# Nanobody variants against peptide deformylase

A metal-binding cysteine marks the active site of bacterial peptide deformylase, the enzyme that strips the formyl group from new proteins. The nanobody variants ranked here sit beside that cysteine, across the neighboring loops and helices.

Target sequence: MLGRIYIFGEPILRKKTKVVDKITQSEKQLFDEMLQVMHKASGVGLAANQVGIDKQLCVVCVGDKVLKLANPKIIKRKGCEIFEEGCLSLPETVVKVKRAKEIICQALNENNELIKFDAYGLLARAVQHEVDHLLGKMIIDYAPLWQKLALKKKLRILRDKK

Starting nanobody: EVQLVESGGGVVQPGGSLRLSCAASGFTEDSGIMYWYRQAAGIERELIASIYNDGTAYYVDSVKGRFTISRDNSENTMYLQMNSLRAEDTGLYYCATNDPERYQGFPVWGQGTLVTVSS

In silico complex, binder last:
């Protein structure tokens, strides 16, 4: 059972996660556990490496859409937009991030079916965010230096209080 | 700006019932997920239930079978029906949702409504 969300500075967040060959019952259970961890943290998106799992799995819950995606790949991008993003692995931090307005994403769904879908608006942003995680990228990579330094100081303080 | 207002808290005897309400305003689109948290004295807030726009609900084990979360999307209002209340249910009850103008920003919280279960 998944125990915690890993935070900035922990090595798993910077790994390029492993491709999943197929969705078995184990992966279906993992999707459900990831949704539960995400809900407990009041999140709307979560990548598997954020919970210590080195697999290309993510979940997104935006509006009425619940997506369980394996090996998600963005195959087309259109437009660009800057919006604020938070991250469950970056406590109390919001970063302005430039991303495509619309995307086409290809992935395996929970039933082992290769799917291709359009996304726009908040859904497009969510999918791009979670795909970044699976590639070892975080929103702090887009942040100005002062914000990066502030986050590093916060992590040092938390470490010292243990 | 999104605002959440809880109501319906009060004092009740063990085994009793209360119904909490959370009125939401200031949304430019449907929130998607709404949550109930509670906070006992000296403890961090804990999630107790959540509900999607389609009415799908999730509960933690400690309240499953006793509490029911529901929502009225036409009124932007969420409810928590609390039955078979116990002393350990005493605390401040908060509703929460995600900020619709950010991806995965800080949760938007209400002010809380106090529930006291005592004999």
């Amino acid at each position: 059972m998944l125990g915690r969300i890993y935070i900035f500075g922990e090595p798993i967040l910077r790994k390029k996660t492993k491709v999943v060959d197929k969705i078995t019952q184990s992966e279906k259970q993992l999707f459900d556990e990831m949704l539960q961890v995400m809900h407990k943290a009041s999140g709307v998106g979560l990548a598997a490496n954020q919970v210590g799992i080195d697999k290309q799995l993510c979940v997104v819950c935006v509006g009425d859409k619940v997506l369980k995606l394996a090996n998600p790949k963005i195959i087309k991008r259109k437009g660009c937009e800057i919006f604020e993003e938070g991250c469950l692995s970056l406590p109390e931090t919001v970063v302005k991030v430039k991303r495509a307005k619309e995307i086409i994403c290809q992935a395996l769904n929970e039933n082992n079916e290769l799917i291709k879908f359009d996304a726009y608006g908040l859904l497009a942003r969510a999918v791009q965010h979670e795909v970044d995680h699976l590639l070892g990228k975080m929103i702090i990579d887009y942040a100005p230096l002062w914000q990066k330094l502030a986050l590093k100081k916060k992590l040092r303080i938390l470490r010292d209080k243990k | 700006e999104v605002q959440l207002v809880e109501s319906g808290g009060g004092v009740v005897q063990p085994g009793g019932s209360l119904r909490l309400s959370c009125a939401a305003s200031g949304f430019t689109e449907d929130s998607g997920i709404m949550y109930w948290y509670r906070q006992a004295a000296g403890i961090e807030r804990e999630l107790i239930a959540s509900i999607y726009n389609d009415g799908t609900a999730y509960y933690v084990d400690s309240v499953k079978g006793r509490f029911t979360i529901s929502r009225d999307n036409s009124e932007n209002t969420m409810y928590l029906q609390m039955n078979s209340l116990r002393a350990e249910d005493t605390g401040l009850y908060y509703c929460a949702t995600n900020d619709p103008e950010r991806y995965q920003g800080f949760p938007v919280w209400g002010q809380g409504t106090l529930v006291t279960v005592s004999s």

Every structure is a prediction, and every outcome is computed from it rather than measured. Each step makes one replacement in the best design so far and is compared with that design. Numbering is sequential along each chain and follows no antibody scheme.

## Pro100→Leu

Q: The binder's Pro100, in CDR3, has no lasting contact with the target. What does leucine do here?

A: Predicted binding is unchanged, and proline stays. Leucine finds no steady partner either, which suggests that this side chain contributes little directly.

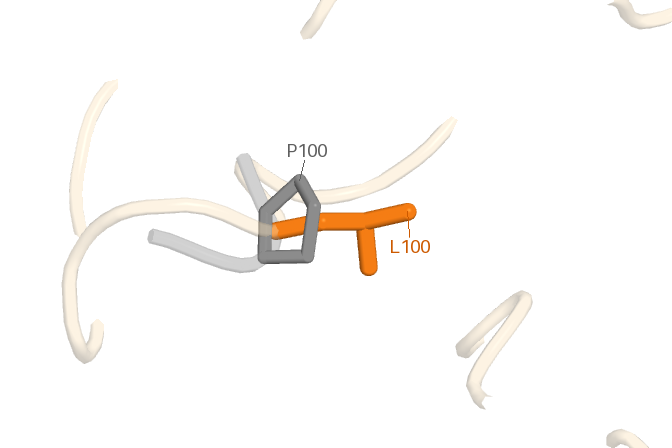
Pro100→Leu, with the old side chain in gray and the new in orange; target residues, blue in other close-ups, are too distant to appear. In every panel, a dashed line is a polar contact in that particular model; the description keeps to bonds found in a majority of the models.

## Pro107→Leu

Q: Pro107, also in the binder's CDR3, likewise lacks a steady contact. How does the same replacement fare?

A: It comes out ahead in the prediction and is carried forward. No new contact explains the gain, though removing proline's ring may let the loop settle more comfortably.

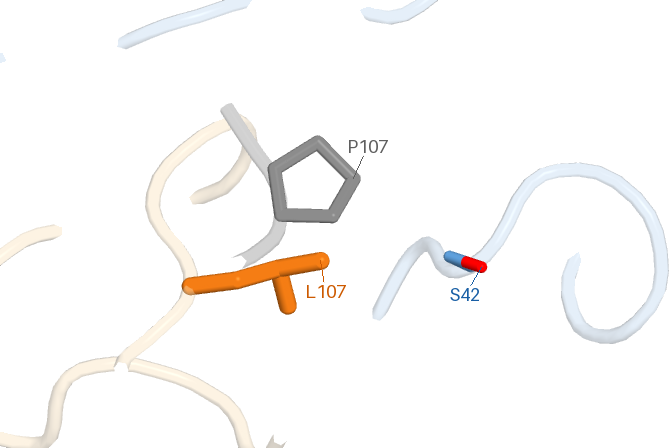
Pro107→Leu beside the target's Ser42.

## Phe106→Ile

Q: The binder's Phe106, in CDR3, rests against the target's Val94. What happens with isoleucine?

A: Predicted binding is reduced, so phenylalanine remains. Isoleucine still reaches Val94, but the broad aromatic ring probably covers this patch better.

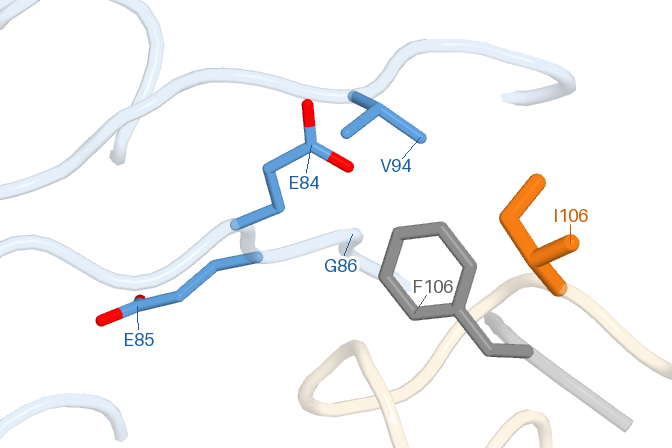
Phe106→Ile with the target's Glu84, Glu85, Gly86 and Val94.

## Ser50→Leu

Q: Ser50, in the binder's CDR2, hydrogen-bonds to His39 on a target helix. What if it becomes leucine?

A: The replacement is predicted to be tolerated, but is not kept. Leucine leans on His39, while the binder's Leu47 loses touch with the target's Lys40. Nonpolar packing may make up for the missing hydrogen bond.

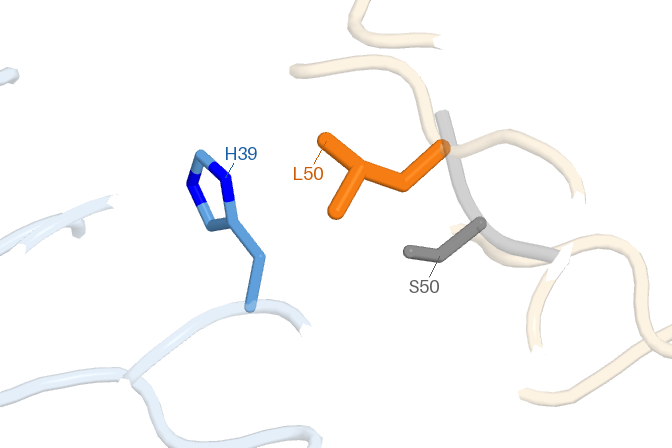
Ser50→Leu next to the target's His39.

## Gln104→Asn

Q: The binder's Gln104, in CDR3, hydrogen-bonds to the target backbone at Val44 and Gly45, lies against both and Leu88, and pairs its own backbone with Gly86. What does the shorter asparagine do?

A: The two are about level by the score, and glutamine stays. Asparagine keeps the bonds to Val44 and Gly45, which may be what matters most. The Leu88 and Gly86 contacts go, as do a hydrogen bond from the binder's Tyr35 and a salt bridge from its Arg102.

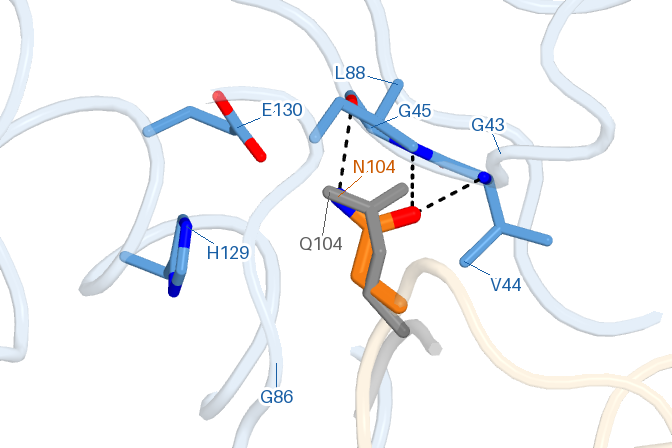
Gln104→Asn among target residues including Val44, Gly45, Gly86 and Leu88.

## Tyr103→Arg

Q: Tyr103, in the binder's CDR3, fills a target pocket lined by Val44, Glu85, Leu122, Arg125, Ala126 and His129. It hydrogen-bonds to Glu130, and its backbone pairs with Glu84 and Gly86. How does arginine compare?

A: It is predicted to be severely damaging and is dropped. The complex cannot be modelled reliably, leaving no contacts to read. A flexible, charged chain plausibly suits this partly nonpolar pocket poorly, especially beside the target's Arg125.

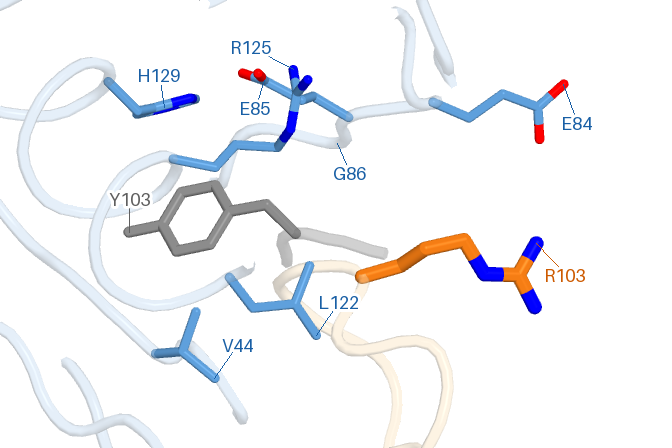
Tyr103→Arg with target residues including Val44, Leu122, Arg125 and His129.

## Tyr103→Leu

Q: What if the same tyrosine, with its ring in the pocket and its hydroxyl on the target's Glu130, becomes leucine?

A: Leucine is computed to be unfavorable, so tyrosine is retained. It touches the same pocket walls but loses the bonds to Glu130 and Gly86, and the binder's Gln104 leaves the target's Leu88. Nonpolar filling seems to supply only part of what tyrosine offers.

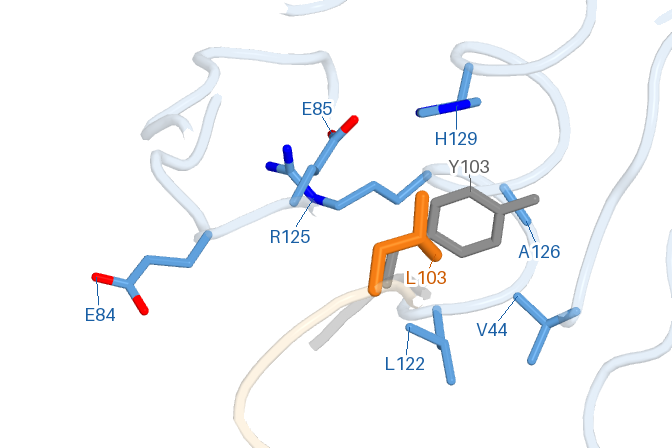
Tyr103→Leu amid the target's Val44, Leu122, Ala126, His129 and their neighbors.

## Glu101→Ile

Q: The binder's Glu101, in CDR3, only grazes the target's Phe83. What comes of placing isoleucine there?

A: The variant falls far behind in the prediction, and glutamate stays. No trustworthy arrangement of the complex emerges, and so faint an original contact cannot explain the loss. Glutamate may help maintain the loop's shape.

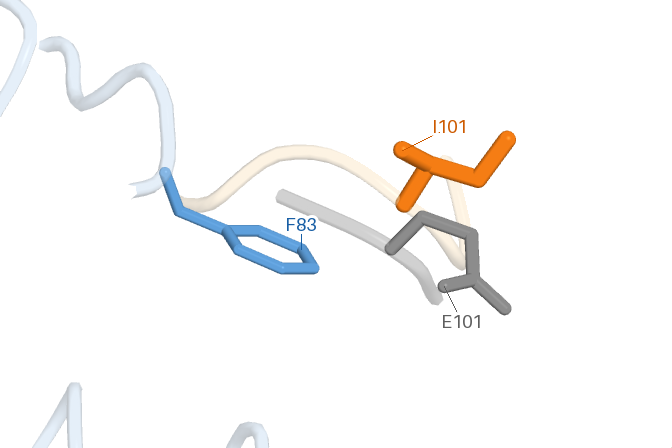
Glu101→Ile near the target's Phe83.

## Gln104→Gly

Q: The side chain of the binder's Gln104 bonds to the target backbone at Val44 and Gly45. What follows when glycine removes it?

A: Glycine is inferior by the score and is set aside. It merely brushes the target's Val44, Gly86 and Cys87. The binder's Tyr35 and Arg102 lose the same bonds as with asparagine, so the missing amide or glycine's added flexibility is the likelier cause.

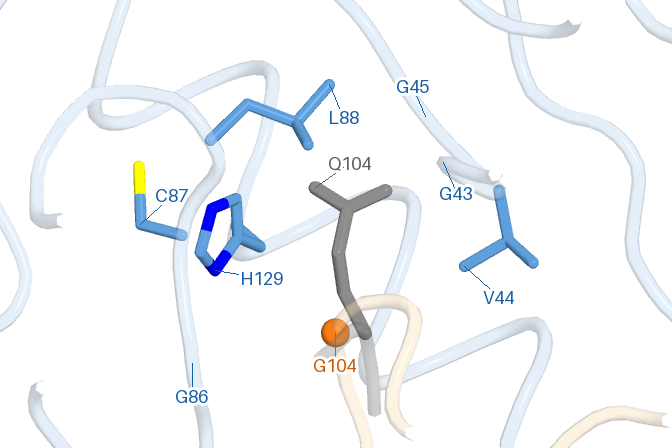
Gln104→Gly with target residues including Val44, Gly45, Gly86 and Cys87.

## Tyr52→Met

Q: Tyr52, in the binder's CDR2, lies against the target's His39. How does methionine fare?

A: Predicted binding is improved, and Met52 joins the best design so far. It touches the target's Cys61 and Val66 as well as His39. The binder's Ile33 gains contact with His39 and Val44, and its Tyr35 bonds to the Gly43 backbone, though its Gln104 stops packing against Val44. A slimmer, flexible side chain may let the surfaces fit more closely.

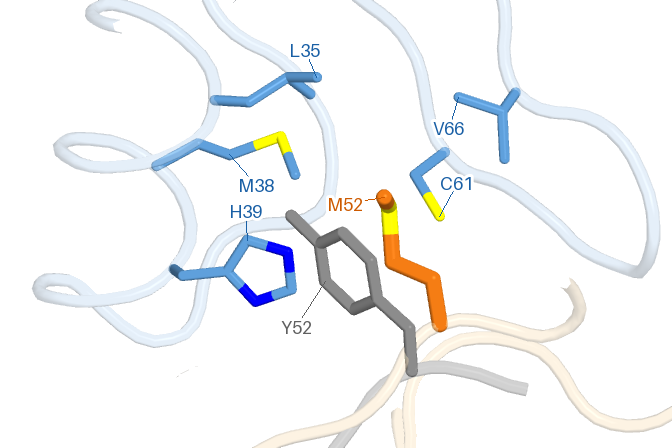
Tyr52→Met facing the target's Leu35, Met38, His39, Cys61 and Val66.

## Tyr103→Ala

Q: The binder's Tyr103 still occupies its pocket and bonds to the target's Glu130. What is the effect of alanine?

A: Predicted binding is greatly reduced, and tyrosine stays. The nanobody's placement becomes uncertain. A methyl group would leave the pocket mostly empty, which may be why it costs more than leucine does.

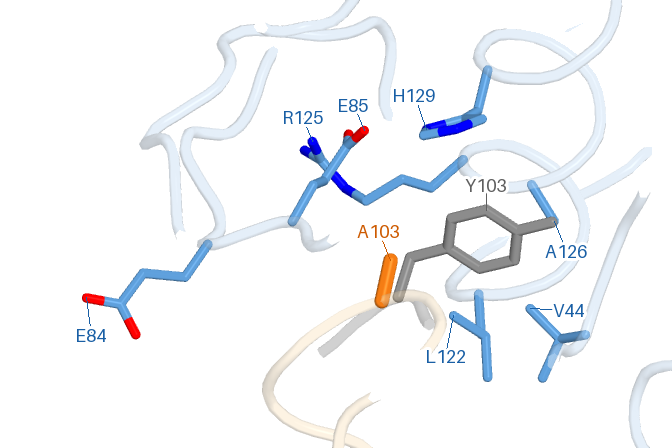
Tyr103→Ala with target residues including Val44, Leu122, Arg125 and His129.

## Asn53→Ile

Q: Asn53, in the binder's CDR2, sits against Asp64 in a target loop. What does isoleucine change?

A: The replacement is computed to be neutral and is not adopted. Isoleucine also sits against Asp64, suggesting that this contact needs no polar partner.

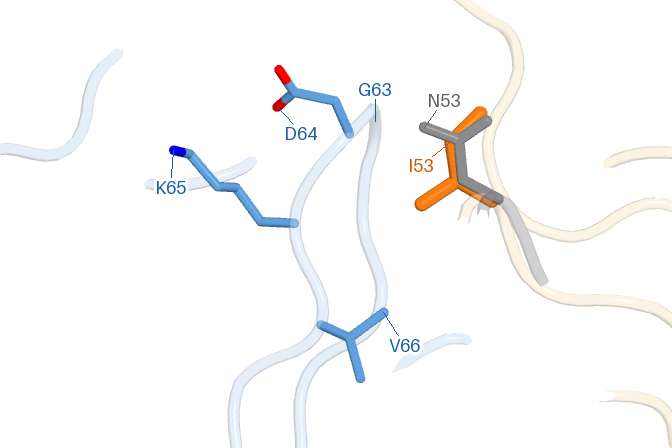
Asn53→Ile alongside the target's Gly63, Asp64, Lys65 and Val66.

## Asn98→Trp

Q: The binder's Asn98, in CDR3, touches the target's Val44. What happens with tryptophan?

A: It is computed to be strongly unfavorable, so asparagine remains. The ring spreads over the target's Ser42, Gly43 and Val44, while contacts shift elsewhere: the binder's Ser50 loses its bond to His39, and its Gln104 no longer rests on Gly86. The bulk probably disturbs the surrounding fit, despite the added contacts.

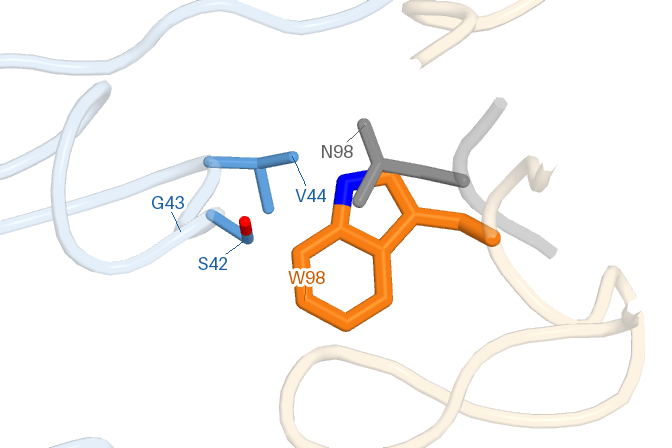
Asn98→Trp by the target's Ser42, Gly43 and Val44.

## Asn53→Val

Q: With the binder's Asn53 still against the target's Asp64, how does valine compare?

A: Valine is predicted to be advantageous and is kept. It meets Asp64 just as asparagine and isoleucine do, so the contacts do not explain the ranking. Its compact shape may fit better than the longer isoleucine.

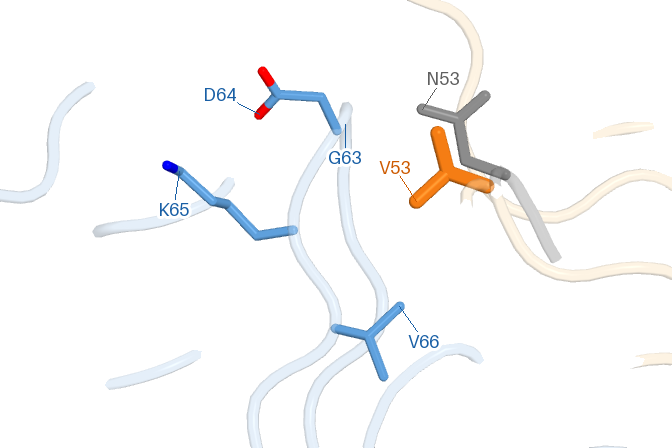
Asn53→Val beside the target's stretch from Gly63 to Val66.

## Asp54→Ser

Q: Asp54, in the binder's CDR2, makes only glancing contact with the target's Val66. What does serine do?

A: Serine is superior by the score and is carried forward. It has no steady contact itself, and the binder's Met52 leaves Val66. However, Asp30 in CDR1 now meets the target's Val62 and Leu122, pairs backbones with Gly63, and escapes the like charge of Asp64. Less negative charge may help the binder settle near this acidic residue.

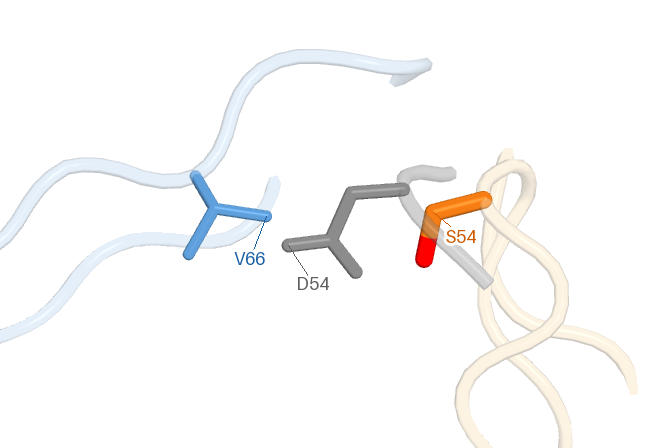
Asp54→Ser near the target's Val66.

## Ser50→Thr

Q: The binder's Ser50 still hydrogen-bonds to the target's His39. What does threonine's extra methyl group do?

A: Threonine comes out behind in the prediction, and serine stays. It hardly reaches His39, and the binder's Ile33, Met52 and Tyr103 lose contact with the target's His39, Cys61 and Glu85, respectively. Since leucine is tolerated in an earlier design without the hydrogen bond, branching next to the backbone may be the problem.

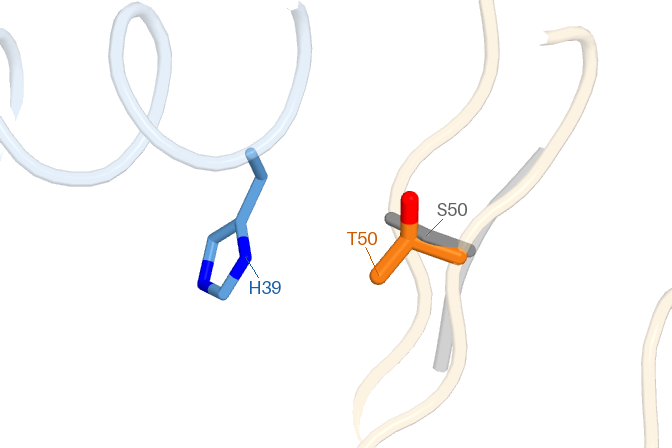
Ser50→Thr with the target's His39.

## The resulting design

The best design overall carries Tyr52→Met/Asn53→Val/Asp54→Ser/Pro107→Leu. It comes out far ahead of the start in the prediction, and its interface is modelled with confidence, with Leu107 now resting on the target's Ser42.

Final sequence: EVQLVESGGGVVQPGGSLRLSCAASGFTEDSGIMYWYRQAAGIERELIASIMVSGTAYYVDSVKGRFTISRDNSENTMYLQMNSLRAEDTGLYYCATNDPERYQGFLVWGQGTLVTVSS

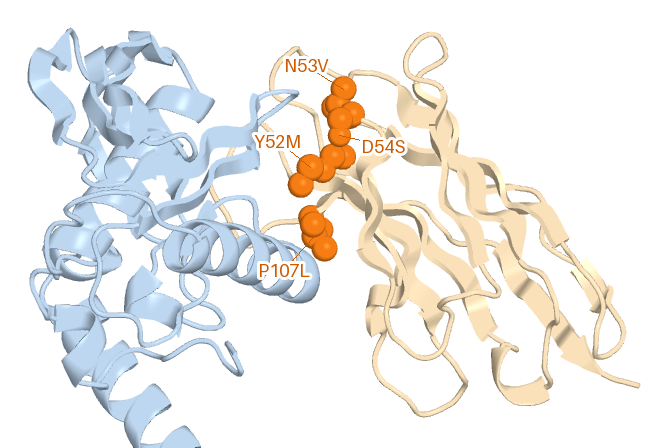
The whole final complex, with the target pale blue, the binder pale orange and side chains that differ from the start as orange spheres.

## What this target wants from a binder

The predictions favor an interface anchored by CDR3. Binder position 103 does best with tyrosine, whose ring fills the pocket while its hydroxyl reaches the target's Glu130. Position 104 suits an amide, glutamine or asparagine, that bonds to the target backbone at Val44 and Gly45. Phenylalanine is preferred at 106 and leucine at 107.

In CDR2, the predictions favor serine or leucine at 50 and flexible methionine at 52, both against the target's His39, followed by compact valine at 53 and uncharged serine at 54.

They argue against a charged or smaller residue at binder position 103, glycine at 104, tryptophan's bulk at 98, threonine at 50 and isoleucine at 106. They also strongly disfavor isoleucine in place of Glu101, so a residue with little target contact is not necessarily free to change.